# Side chains at the interface of a minibinder and a NUDIX domain

A tryptophan is the only aromatic residue in the site examined here, which otherwise offers mostly acidic side chains and small loop residues. It belongs to the target, a NUDIX domain-containing protein from unclassified Caldilineaceae. All structures here are computed, and every outcome is inferred from them rather than measured.

Target sequence: MRSAEGPPHETFPVTVSREYPPAPLVAVAAVVVDGDGRILMVERGRPPSQGMWALPGGLLDLGEPVRAGVAREVLEETGAEIEIVDLVDLFEPIHRDATGRIRYHYVVIDFWAHYRGGDVAAADDVDDVAWVSVTKLEDLPMEEETRQVVRKAHARWRQASGELNTPPS

Starting design, a helical minibinder of 78 residues: MELLELIEEFRNSGRGSAAERWRLKQQVLRALHRELREEAEASGEEFTEEDWEREKQIAYESFREIRKEQREEERRRR

Each round makes swaps in the binder and compares the variant with the baseline, the best design so far.

## The acidic patch and its neighbours

Round 1 swaps Arg21 to Met, Lys25 to Leu, Arg64 to Glu and Arg75 to Glu, after which predicted affinity is far lower. In the baseline, Arg21 and Lys25 on helix 2 form salt bridges with target Asp128 and Glu43, respectively. On helix 3, Arg64 pairs with target Asp127 and Arg75 grazes target Ala121. The variant cannot be placed reliably, plausibly because it strips positive charge from a face that meets carboxylates.

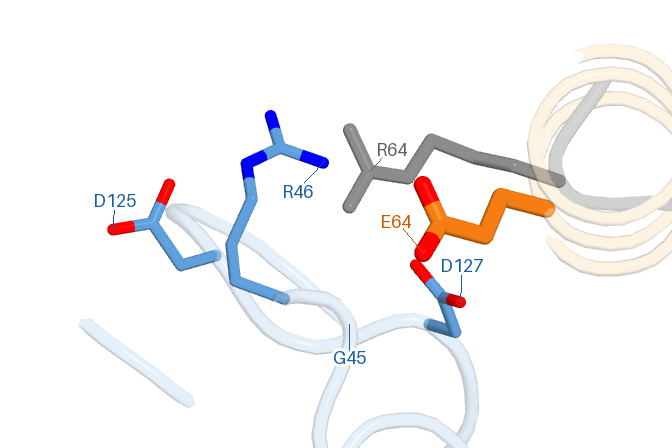
Arg64 to Glu, overlaid on the baseline pose, with the old side chain gray, the new one orange, and target Gly45, Arg46, Asp125 and Asp127 blue. Dashes in these pictures mark polar contacts in a single prediction; the text counts only contacts that most of the models share.

Round 2 combines Ala19 to Ser, His33 to Tyr, Gln57 to Glu and Tyr60 to Arg, and the computed consequence is a loss in binding. Ser19 still rests against target Asp139, and position 33 stays off the interface. Arg60 keeps the packing against target Gln50 and adds a salt bridge to target Asp127, while Glu57 loses the hydrogen bond to that glutamine. An extra ion pair thus guarantees no improvement.

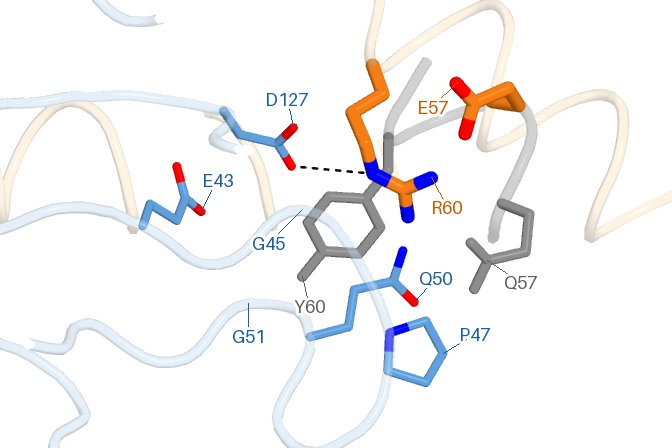
Tyr60 to Arg and Gln57 to Glu, with target Glu43, Gln50 and Asp127.

Round 3 assesses Arg21 to Lys, Gln57 to Arg, Arg71 to Thr and Arg75 to Val; the binder is predicted to fall far short of the baseline. The original residues touch target Asp128, Gln50, Ala121 and Ala122. With no dependable model of the new complex, the damage cannot be traced to one swap.

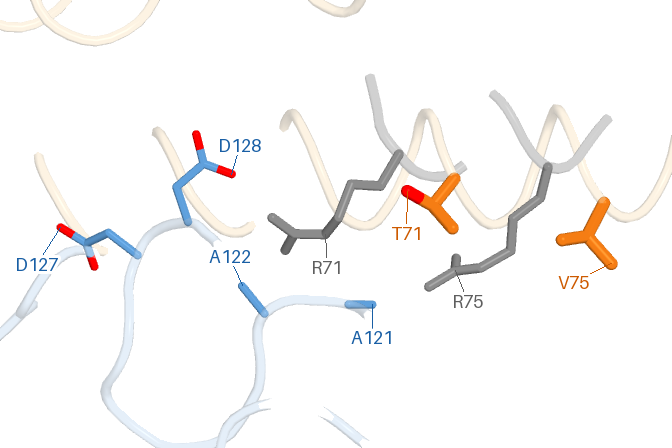
Arg71 to Thr and Arg75 to Val, with target Ala121 and Ala122.

## The target's alanine loop and Asp128

Round 4 swaps Arg71 to Gln, and in the modelled complex the variant binds far more favorably. Arg71, on helix 3, lies against target Ala121 and Ala122. Glutamine keeps the packing on the former and hydrogen-bonds to the backbone of the latter. A shorter, neutral amide may suit a loop whose small side chains leave its backbone accessible. This variant becomes the baseline.

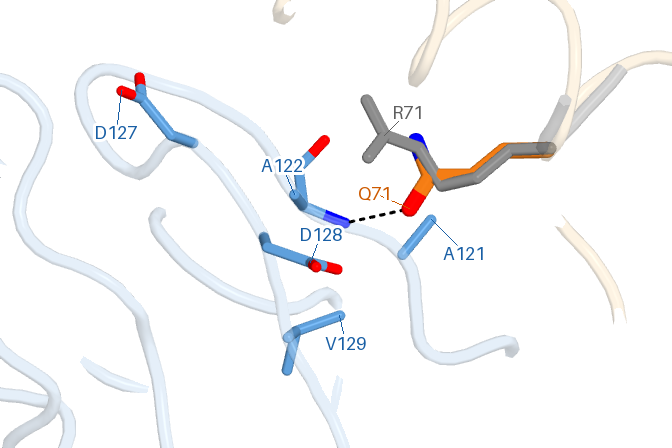
Arg71 to Gln, with target Ala121, Ala122 and Val129.

For the round 5 variant, with Ala19 to Gly, Glu20 to Asp, Gln27 to Arg and Gln71 to Arg, predicted binding deteriorates sharply. Gly19 only brushes target Asp139 and Leu140, and positions 20 and 27 remain without lasting contacts. Arg71 gives up the alanine loop for a salt bridge with target Asp128. Reversing the previous gain is the likeliest cause, though it is not isolated here.

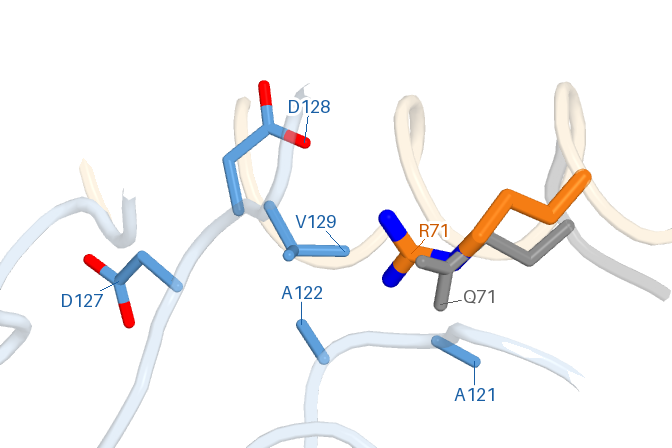
Gln71 to Arg, with target Ala121, Ala122 and Asp128.

With Arg21 to Lys alone, in round 6, the binder is expected to hold the target much more loosely. The salt bridge to target Asp128 dwindles to a glancing contact, and binder Gln71 loses its hydrogen bond to target Ala122. Since the charge is conserved, arginine's reach and forked guanidinium group probably matter. This swap could also account for round 3.

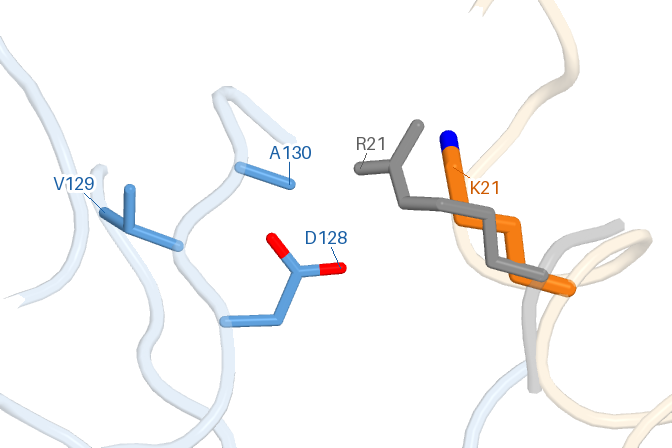
Arg21 to Lys, with target Asp128, Val129 and Ala130.

After Asn12 to Arg, Leu36 to Ala, Lys68 to Arg and Gln71 to Phe in round 7, predicted affinity is higher. Only position 71 engages the target steadily, trading its hydrogen bond for packing across target Ala121, Ala122 and Val129. An aromatic ring plausibly suits this nonpolar patch, although the other swaps may contribute. All four pass into the new baseline.

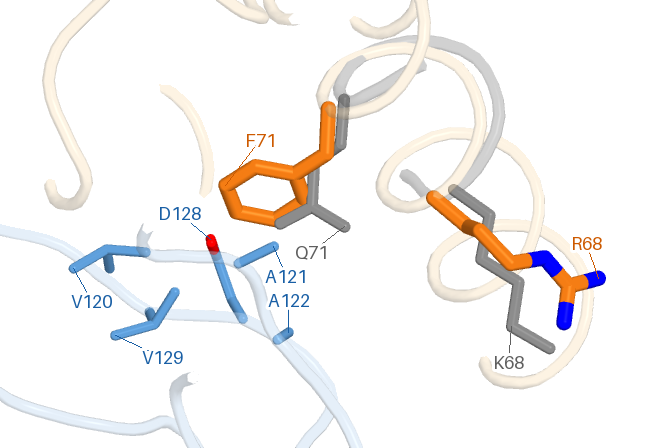
Gln71 to Phe and Lys68 to Arg, with target Ala121, Ala122 and Val129.

## Contact faces and outlying positions of helices 2 and 3

Round 8 swaps Glu38 to Ala, with no appreciable difference in computed binding. Neither side chain at this helix 2 position holds a target contact, so its charge appears dispensable. The swap is not kept.

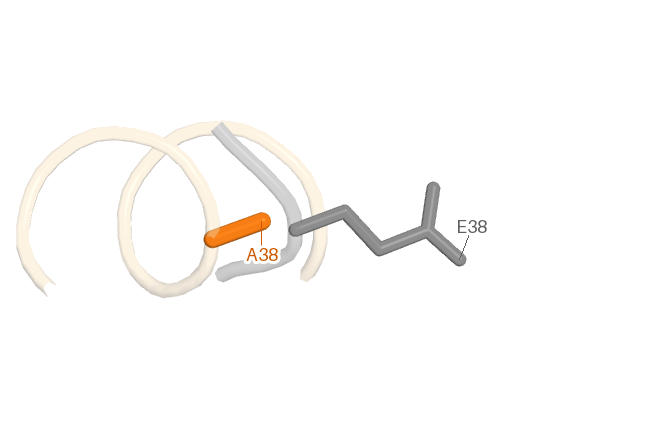
Glu38 to Ala, with no target residue close enough to draw.

Round 9 assesses Arg67 to Leu; the binder is predicted to underperform the baseline. Leucine still sits against target Asp128 but cannot form arginine's salt bridge. One turn away on helix 3, Arg64 also loses the hydrogen bond that it makes in the baseline to the backbone of target Gly45. Nonpolar packing seems a poor substitute for charge pairing here.

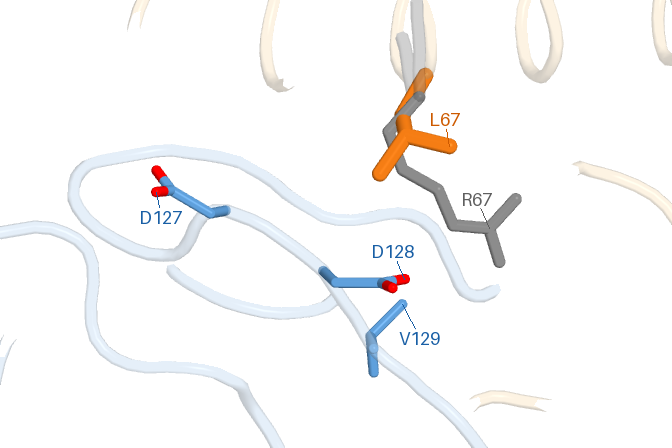
Arg67 to Leu, with target Asp127, Asp128 and Val129.

In the modelled complex of round 10, the Ala19 to Gly variant binds about as favorably as the baseline, which is retained. Without the methyl group, packing against target Asp139 fades to light contact with it and target Leu140. That packing seems to contribute little, which supports position 71 as the source of the loss in round 5.

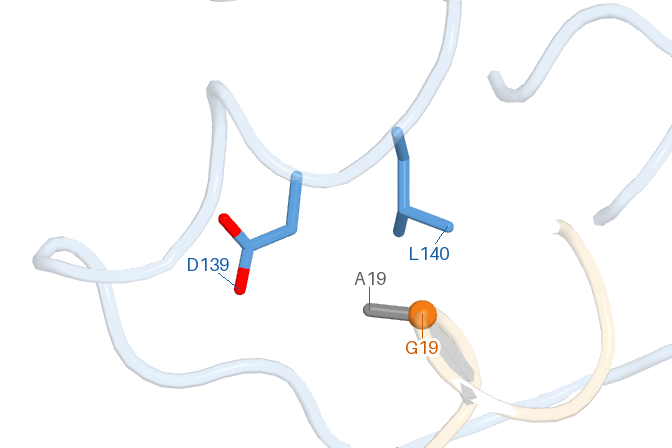
Ala19 to Gly, with target Asp139 and Leu140.

For the round 11 variant, with Arg64 to Tyr, Arg67 to Ala, Phe71 to Tyr and Arg78 to Tyr, binding is expected to deteriorate greatly. In the baseline, these arginines pair with target Asp127, Asp128 and Asp119, respectively. No trustworthy arrangement emerges for the variant. The lost charges are a likely reason, though a hydroxyl added at the nonpolar patch may also cost something.

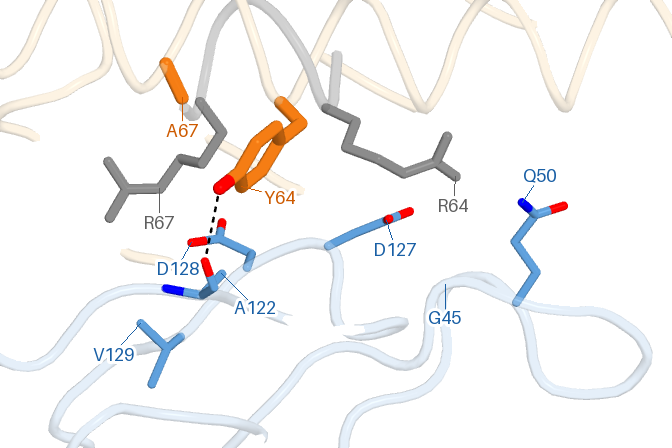
Arg64 to Tyr and Arg67 to Ala, with target Gly45, Asp127 and Asp128.

With Ser62 to Ala, in round 12, the binder is predicted to hold the target much as before. This helix 3 position has no persistent target partner with or without its hydroxyl. The baseline keeps serine.

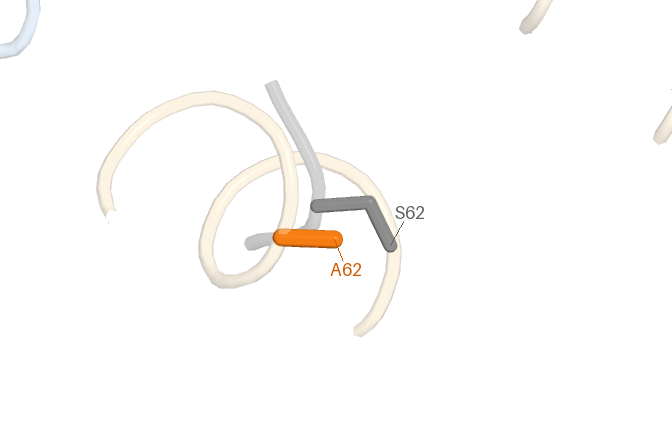
Ser62 to Ala, with no target residue within drawing range.

After Ala19 to Lys, Arg21 to Glu, Tyr60 to Asn and Arg64 to Val in round 13, computed affinity is far lower and the binding geometry is uncertain. In the baseline pose, Glu21 would face the like charge of target Asp128, and Val64 could not pair with target Asp127. Altered packing against target Asp139 and Gln50 may add to the loss.

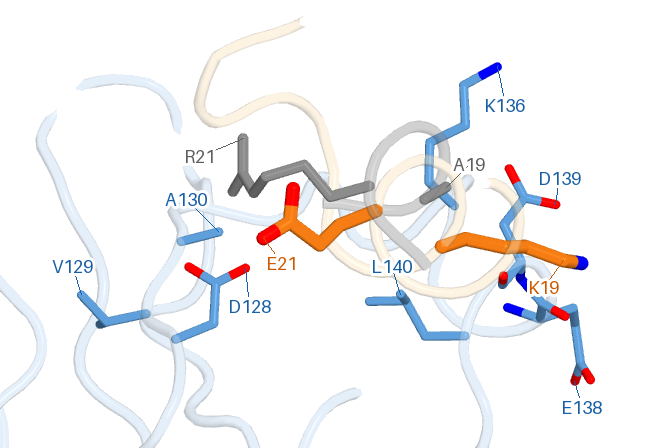
Ala19 to Lys and Arg21 to Glu, overlaid on the baseline pose, with target Asp128, Asp139 and Leu140.

## Around target Pro141, Trp53 and Gln50

Round 14 combines Arg21 to Asn, Trp22 to Ile, Lys25 to His and Gln57 to Glu, and the predicted consequence is a large loss in binding. The swaps remove the indole that lies against target Pro141, along with the partners of target Asp128, Glu43 and Gln50. The variant has no reliable pose. Because losing Arg21 might suffice, the separate value of Trp22 remains unknown.

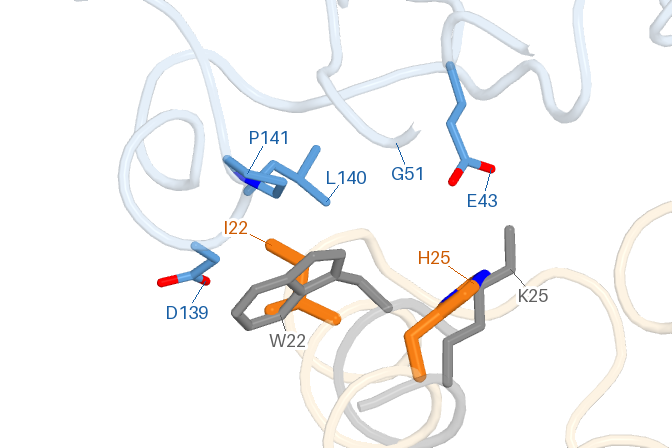
Trp22 to Ile and Lys25 to His, overlaid on the baseline pose, with target Glu43 and Pro141.

Round 15 assesses Ala18 to Leu, Lys25 to Arg, Tyr60 to His and Arg67 to Ile; predicted binding falls far below the baseline. Ala18 nestles against target Trp53 and Leu140, where leucine may be too bulky, and Ile67 cannot form a salt bridge with target Asp128. Both explanations are tentative, since the complex cannot be modelled with confidence and the partners of target Glu43 and Gln50 also change.

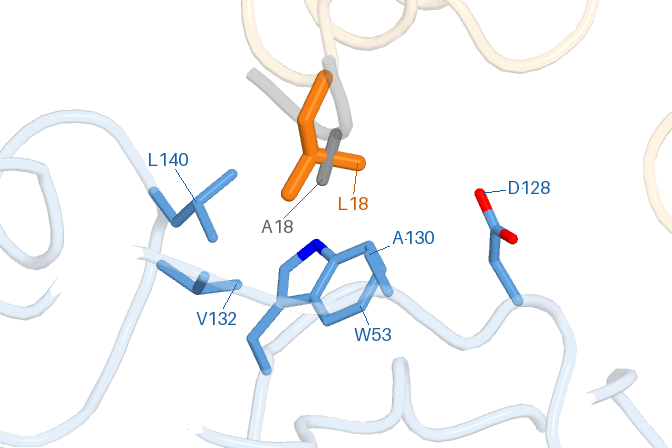
Ala18 to Leu, with target Trp53, Ala130 and Leu140.

In the modelled complex of round 16, the Gln57 to Ser variant binds about as favorably as the baseline. The shorter side chain loses the hydrogen bond to target Gln50, so that bond appears expendable, and its loss alone probably does not explain round 2. The swap is not adopted.

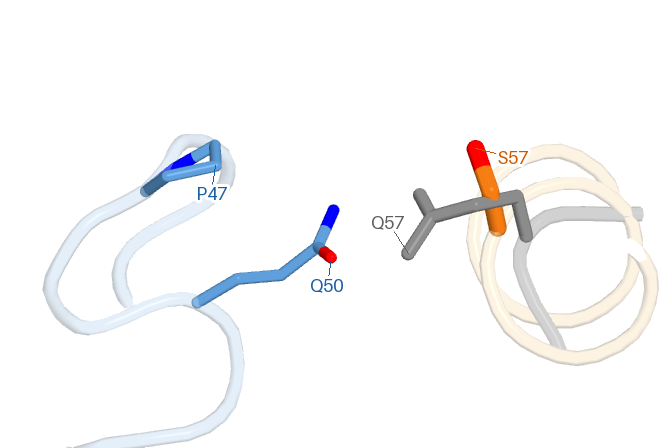
Gln57 to Ser, with target Pro47 and Gln50.

## The interface as a whole

The best design overall comes from round 7 and is predicted to bind far better than the start. It carries Asn12 to Arg, Leu36 to Ala, Lys68 to Arg and, by way of glutamine, Arg71 to Phe.

Final sequence: MELLELIEEFRRSGRGSAAERWRLKQQVLRALHREAREEAEASGEEFTEEDWEREKQIAYESFREIRREQFEEERRRR

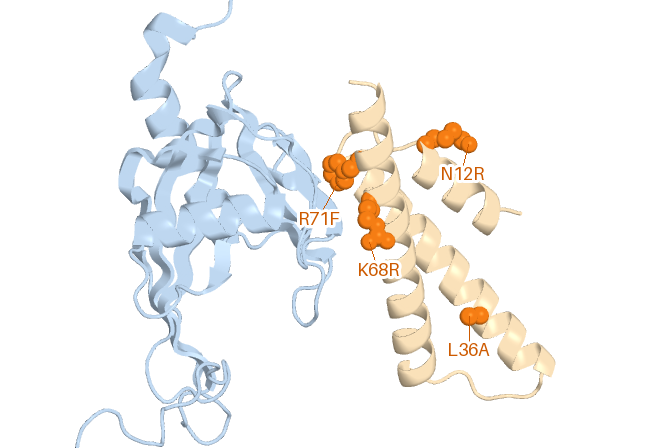
The final complex, with the target pale blue, the binder pale orange, and side chains that differ from the start as orange spheres.

The predictions favor a binder that meets the target's carboxylates with positive side chains. Single swaps support arginine at positions 21 and 67, both facing target Asp128. Lys25, Arg64 and Arg78 pair with target Glu43, Asp127 and Asp119, but are tested only in combination. The same caveat applies to small Ala18 against target Trp53, and to aromatic Trp22 and Tyr60 against target Pro141 and Gln50.

At position 71, the predictions favor a neutral residue that fits the alanine loop: glutamine bonding to its backbone, or phenylalanine covering its nonpolar side chains. Positions 19, 38, 57 and 62 each tolerate a smaller residue. The choices to avoid are arginine at 71, leucine at 67, removal of several salt bridges together, and replacement of Arg21, even by lysine.